The binder covers a surface of an SRPBCC family protein where a helix lies alongside several strands and their neighboring loops. The binder itself is a helical minibinder of 70 residues. All structures and binding effects described here are predicted by computation, and none has been measured.

Target sequence: MRGASSRTRTRVERTPGGRRLVVSRRISAPAAAAWDVLVSVADWPDWGPSVSGVRGVDGGIEAGSRGEVRVAGVWVPFSIETCDDESRRWTWRVAGVPATGHRVDPVGPERCSVSFEVPVLAGPYAAVCAVALRRIERLAKRRARG

Starting binder sequence: NNHSYIYGGGLYRYQYIQALKSKDTREAVKKAHKEIVEIFGLDEEEIREDDREDADVYVDLLEDDKKKLQ

Modelled complex:
Amino acid sequence: MRGASSRTRTRVERTPGGRRLVVSRRISAPAAAAWDVLVSVADWPDWGPSVSGVRGVDGGIEAGSRGEVRVAGVWVPFSIETCDDESRRWTWRVAGVPATGHRVDPVGPERCSVSFEVPVLAGPYAAVCAVALRRIERLAKRRARG
Amino acid sequence: NNHSYIYGGGLYRYQYIQALKSKDTREAVKKAHKEIVEIFGLDEEEIREDDREDADVYVDLLEDDKKKLQ
Repeated sequence: MRGASSRTRTRVERTPGGRRLVVSRRISAPAAAAWDVLVSVADWPDWGPSVSGVRGVDGGIEAGSRGEVRVAGVWVPFSIETCDDESRRWTWRVAGVPATGHRVDPVGPERCSVSFEVPVLAGPYAAVCAVALRRIERLAKRRARG
Repeated sequence: NNHSYIYGGGLYRYQYIQALKSKDTREAVKKAHKEIVEIFGLDEEEIREDDREDADVYVDLLEDDKKKLQ
């Protein structure tokens, strides 16, 4: 295919959390399907290259959810700061530090844009986000067909 | 470096400080990306050429920050 990698875009934006490096990709799946992939902890290891395990939360996240993720061989605590099903955005802290934001914006009934909001300090993490976005596209398309 | 990452972004703070001190911002960012690829075990075949072009946005942010410290 299909969508050339030029469809993954990086830009600086002001978000509710401040200035961020925002890495986005348009995907051919409904926003609801992409959102379900992002909030279902069982899917995190499948799309999050930095996450090899999740524990302490089952099913879907919500604001205030707490648990641990396995990152680089170590279990690290996380807490979900915001999670809003209407705006389809969630943010978290990992090891007490603000981490990525995650957002889905509808583009049409069968298309959406998925974005990671990366704190500027963590700019090199954008490479991880780009890989994650391609995996999220695959998972969201699967959900939309099922 | 794993200890810094485990402490919630210490690796990224270290990389940011090194980039601000560096005479060659682009090389510092390239090194930081390589470290991230290694730490997270990213499949290099999954890393696309245009992901390096997106790194230019971060280089520009760092150059801007360097100017503010002068």

Each variant swaps binder residues in the running best, initially the starting design, and is compared with it.

The first variant has tyrosine in place of Asp54, which touches target Thr10, and asparagine in place of Tyr58, which rests on target Val120, Gly123 and Pro124. The pair is predicted to weaken binding greatly. No reliable bound arrangement emerges; crowding at 54 or losing the ring at 58 could be responsible.

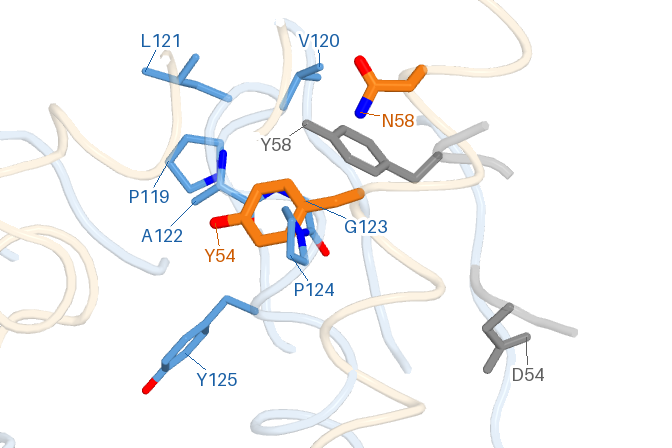
Tyrosine in place of Asp54 and asparagine in place of Tyr58, overlaid on the earlier pose, with old side chains gray, new ones orange and target Pro119 through Tyr125 blue. The close-ups each come from a single predicted structure, whose polar contacts are dashed; the text goes by what most predictions agree on, which may be fewer bonds.

Next comes arginine in place of Asp50, which grazes target Ser6. This is predicted to be strongly deleterious. The binder's placement becomes uncertain, perhaps because the new positive charge repels target Arg134.

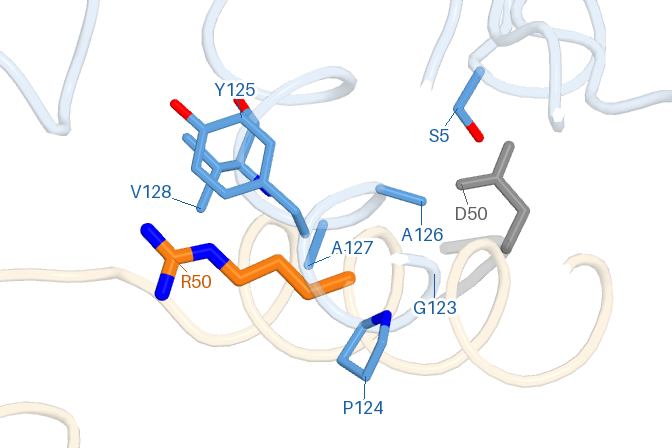
Arginine in place of Asp50, overlaid on the earlier pose, with target Ser5 and Gly123 through Val128.

Arginine in place of Ile36 changes a side chain lying against target Pro124. Binding is predicted to weaken sharply. No convincing complex forms, plausibly because a long, charged group suits the nonpolar proline ring poorly.

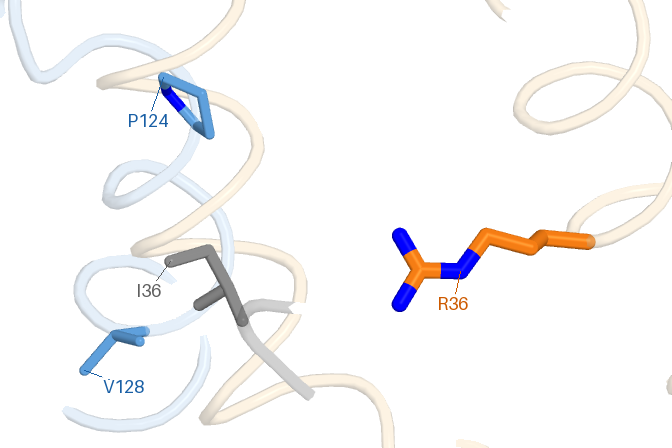
Arginine in place of Ile36, overlaid on the earlier pose, with target Pro124 and Val128.

Tryptophan in place of Tyr12 alters the ring that meets target Leu121, Ala122 and Tyr125. The swap is predicted to be highly deleterious. Its contacts cannot be assigned reliably, but the larger ring may not fit.

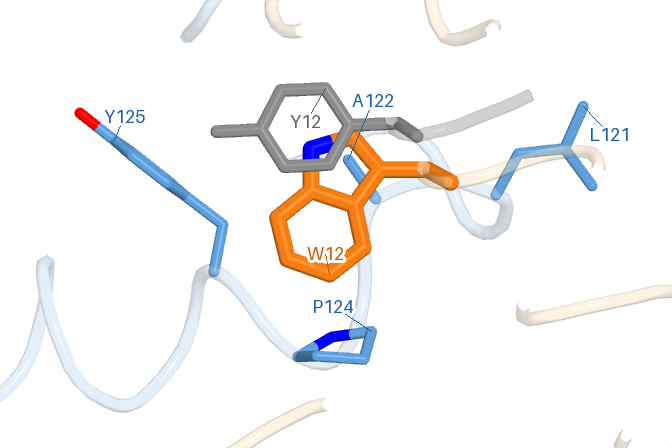
Tryptophan in place of Tyr12, with target Leu121, Ala122, Pro124 and Tyr125.

Another variant puts valine in place of Phe40, which contacts target Ser50, Val71, Tyr125 and Val128. It is predicted to weaken binding greatly. The binder finds no dependable position, and valine is probably too short to span this patch.

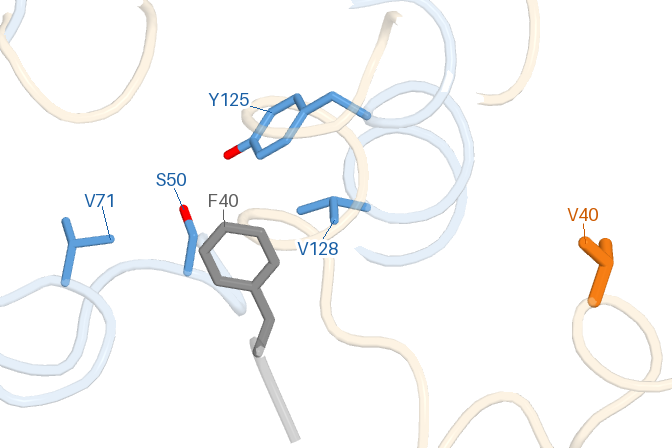
Valine in place of Phe40, overlaid on the earlier pose, with target Ser50, Val71, Tyr125 and Val128.

Leucine in place of Asp51 comes with glutamate in place of Asp64. Asp51 touches target Ala130 and forms a salt bridge with target Arg134, while Asp64 has no lasting contact. The pair is predicted to strengthen binding greatly, and both swaps enter the running best. Leu51 settles against target Ala127, as does binder Ile47, while Glu64 stays free of steady contact. Nonpolar packing on the target helix is a likely explanation, although neither swap is tested alone.

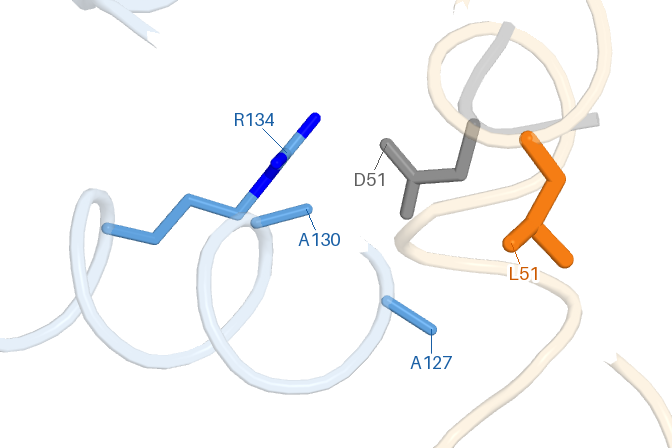
Leucine in place of Asp51, with target Ala127, Ala130 and Arg134.

The next swap is isoleucine in place of Asp54, which now hydrogen bonds to target Thr10 and touches target Ala126. It is predicted to be beneficial and is carried forward. Ile54 packs against both residues without the hydrogen bond, and binder Asp50 gains one to target Ser6. A branched hydrocarbon probably suits the threonine and alanine methyl groups, and avoids the cost of stripping water from a charge.

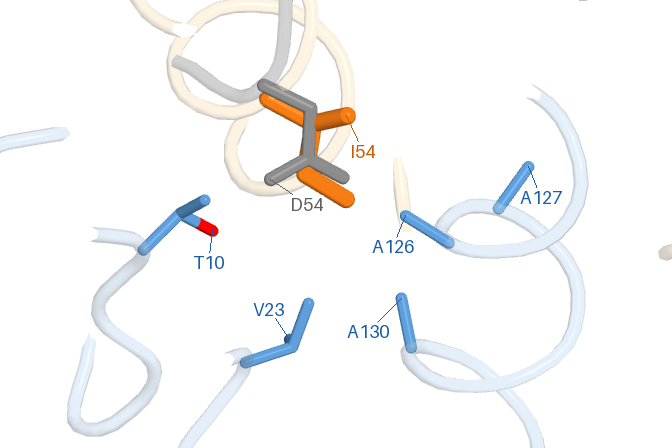
Isoleucine in place of Asp54, with target Thr10, Val23 and Ala126.

Leucine in place of His33 changes a residue that now only brushes target Pro124 and Ala127. The effect is predicted to be neutral, so the running best stands. Leu33 rests on Pro124, but binder Gln15 loses contact with that proline, suggesting that gains and losses offset each other.

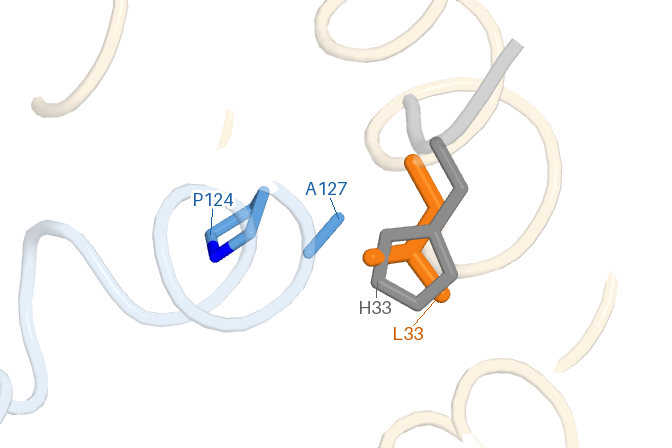
Leucine in place of His33, with target Pro124 and Ala127.

One variant combines phenylalanine in place of Tyr7, which covers target Val71, Val74 and Val76, with aspartate in place of Ile47, which covers target Ala130 and Val131. It is predicted to weaken binding and is dropped. Phe7 retains only Val74, while Asp47 keeps Val131 and forms a salt bridge to target Arg134 as binder Asp50 loses its own. Reduced nonpolar packing at either position could explain the result.

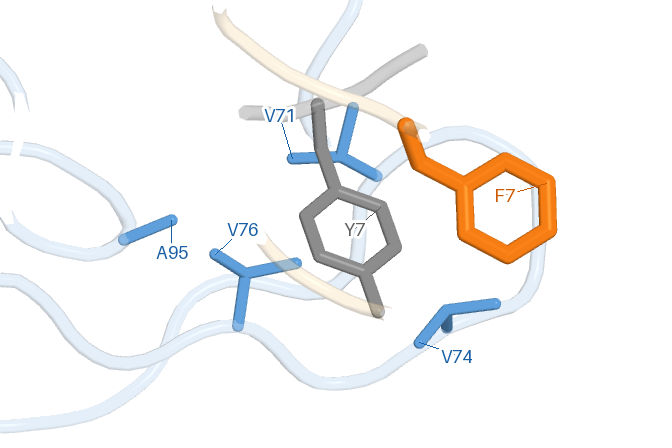
Phenylalanine in place of Tyr7, with target Val71, Val74 and Val76.

Glutamine in place of Asp50 alters a residue that now hydrogen bonds to Ser6, touches Thr8 and pairs with Arg134 on the target. This is predicted to be deleterious. Gln50 touches target Thr8 and Ala130 and offers Arg134 a hydrogen bond instead of a salt bridge. Together with the arginine variant, this suggests that negative charge matters here.

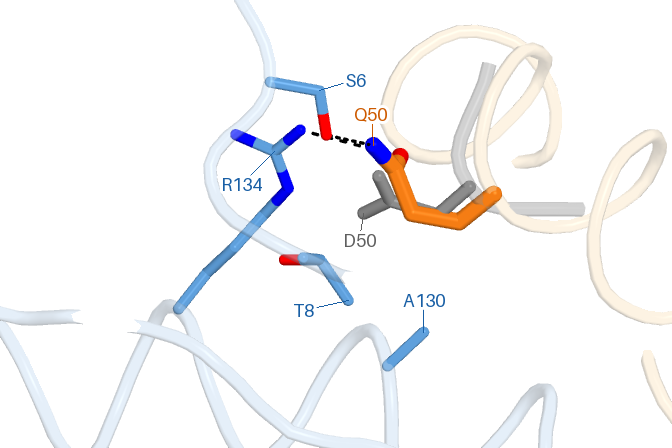
Glutamine in place of Asp50, with target Ser6, Thr8, Ala130 and Arg134.

Glutamine in place of Glu49 accompanies alanine in place of Val57. Glu49 skims target Met1, Arg2 and Ser6, and Val57 lies on target Thr10 and Arg11. Predicted binding is about the same, and neither swap is kept. Both new residues make only glancing contact, so the valine's packing may be dispensable.

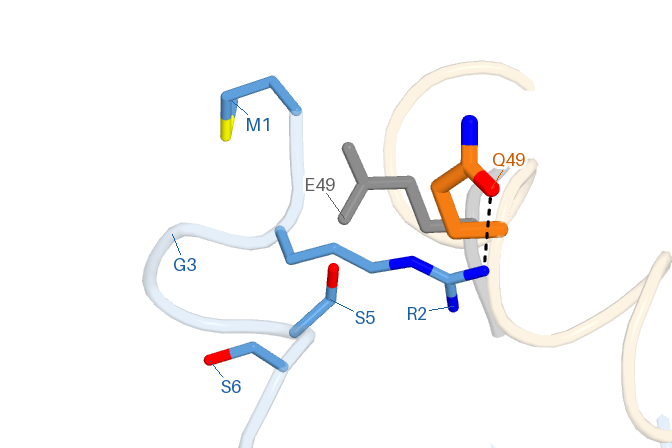
Glutamine in place of Glu49, with target Met1, Arg2, Ser5 and Ser6.

Aspartate in place of Glu46 shortens a side chain that leans on target Arg134 and forms a salt bridge with target Arg138. The swap is predicted to be neutral and is not retained. Asp46 makes a backbone hydrogen bond to Arg134; the lost bridge may be worth little, as is common for exposed ion pairs.

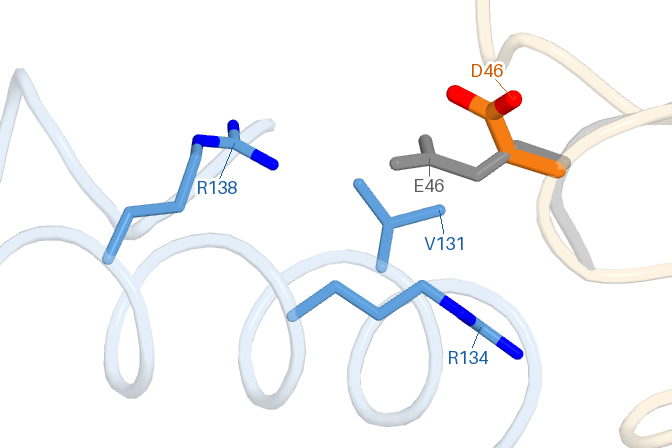
Aspartate in place of Glu46, with target Val131, Arg134 and Arg138.

Proline in place of His3 is paired with asparagine in place of Glu53. His3 touches target Val74, while Glu53 lies along target Arg9 and Thr10 and hydrogen bonds to the latter's backbone. Binding is predicted to hold steady, leaving the running best unchanged. Pro3 still meets Val74, whereas Asn53 hardly reaches the target, suggesting that the glutamate's contacts are not essential.

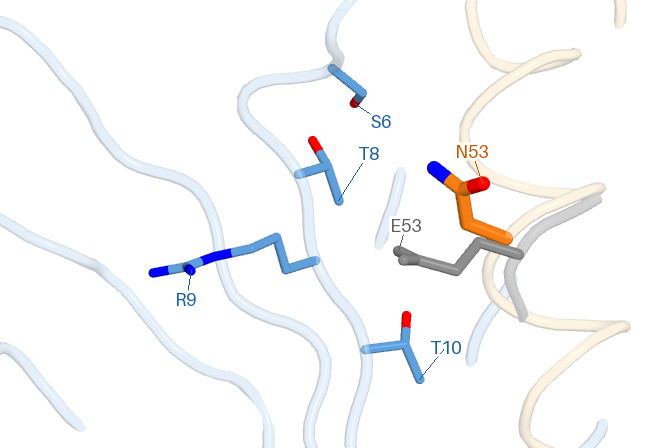
Asparagine in place of Glu53, with target Ser6, Thr8, Arg9 and Thr10.

Alanine in place of His3 again changes the residue beside target Val74. It is predicted to be neutral and is set aside. Alanine preserves that contact, which apparently needs no particular side chain.

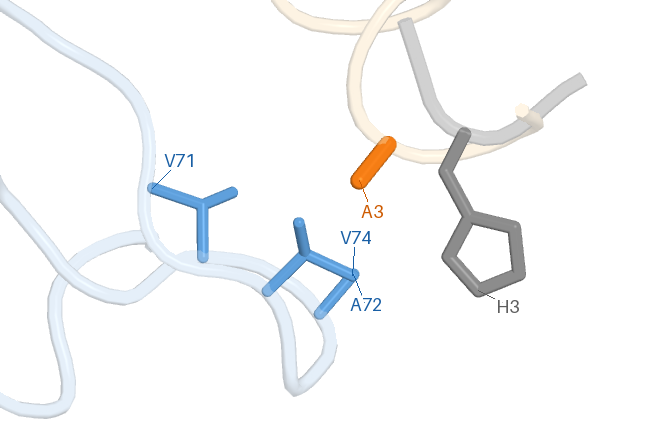
Alanine in place of His3, with target Val71, Ala72 and Val74.

Serine in place of Glu53 revisits the contact with target Arg9 and Thr10. Little change in binding is predicted, and glutamate stays. Ser53 merely grazes Thr10 and lacks the hydrogen bond, which probably adds little over bonding to water.

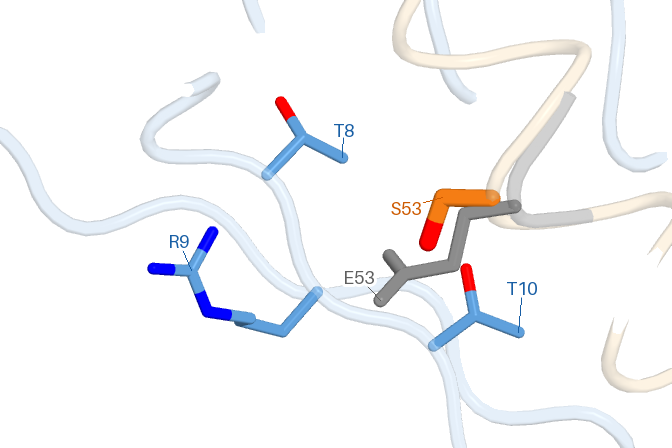
Serine in place of Glu53, with target Thr8, Arg9 and Thr10.

Isoleucine in place of Asp65 changes the salt bridge partner of target Arg19. The variant is predicted to be neutral and is not adopted. Ile65 scarcely reaches target Arg19 and Val120. New packing elsewhere, including binder Arg13 on target Leu121, may compensate for the bridge.

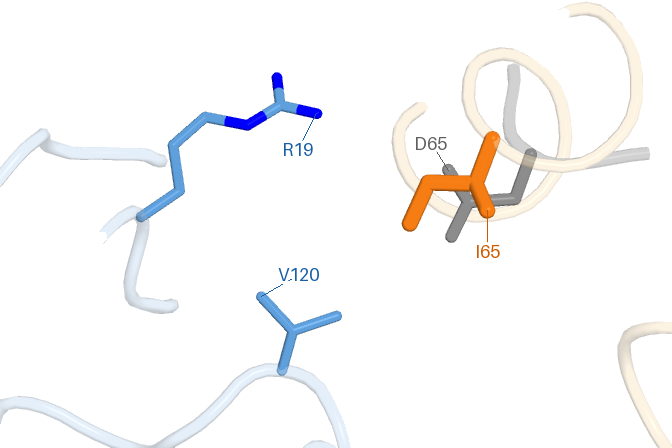
Isoleucine in place of Asp65, with target Arg19 and Val120.

Histidine in place of Tyr7 changes the ring over target Val71, Val74 and Val76. Binding is predicted to be essentially unchanged, so tyrosine remains. His7 contacts target Ala72, Val74 and Val76 and hydrogen bonds to the Val71 backbone, plausibly an even trade.

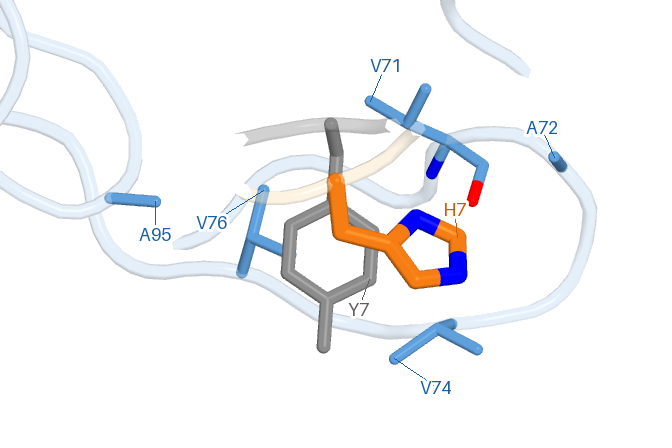
Histidine in place of Tyr7, with target Val71, Ala72, Val74 and Val76.

Leucine in place of His33 returns alongside aspartate in place of Glu49. His33 brushes target Pro124 and Ala127, and Glu49 skims target Met1, Arg2 and Ser6. The combination is predicted to be neutral and is not kept. Leu33 again gains contact with Pro124 as binder Gln15 loses it, and Asp49 has no steady partner, so neither position seems decisive.

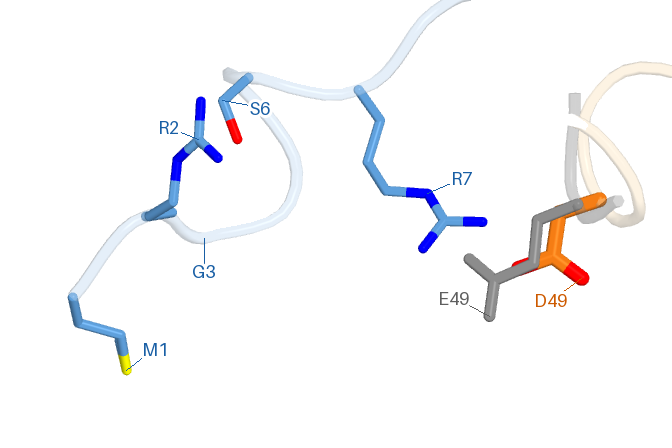
Aspartate in place of Glu49, with target Met1, Arg2, Ser6 and Arg7.

Lysine in place of Leu42 is also combined with aspartate in place of Glu49. Leu42 nestles among target Pro49, Ala127, Val128 and Val131, while Glu49 skims the start of the target chain. The variant is predicted to weaken binding. Lys42 makes no lasting contact, binder Ile36 leaves target Pro124, and Asp49 hydrogen bonds to target Ser5. Since Asp49 is tolerated in the previous variant, losing the leucine is the likelier cause, though that swap is not tested alone.

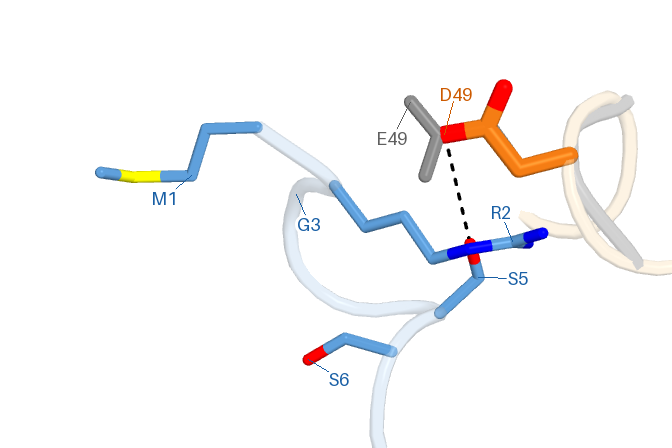
Aspartate in place of Glu49, with target Met1, Arg2, Ser5 and Ser6.

The overall best carries leucine in place of Asp51, isoleucine in place of Asp54 and glutamate in place of Asp64. It is predicted to bind far more strongly than the start, with a confidently modelled interface.

Final binder sequence: NNHSYIYGGGLYRYQYIQALKSKDTREAVKKAHKEIVEIFGLDEEEIREDLREIADVYVDLLEEDKKKLQ

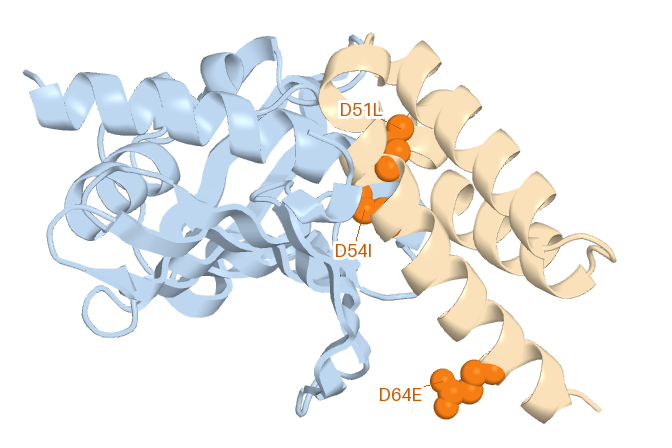
The whole final complex, with the target pale blue, the binder pale orange and side chains that differ from the start as orange spheres.

The predictions favor a binder that covers the target helix from Pro124 to Val131, and the adjoining loops and strands, with well-fitted nonpolar side chains. On the binder, that means aliphatic residues at 36 and 54, and probably at 42, 47 and 51, where the evidence comes from paired swaps. It also means keeping the rings of Tyr12, Phe40 and probably Tyr58. The clearest charge preference is for binder Asp50, facing target Arg134.

Binder positions 3, 33, 46, 49, 53, 57 and 65 appear tolerant, and position 7 accepts histidine. The predictions disfavor positive charge at 36, 50 and probably 42, a neutral amide at 50, a larger ring at 12 and a small side chain at 40.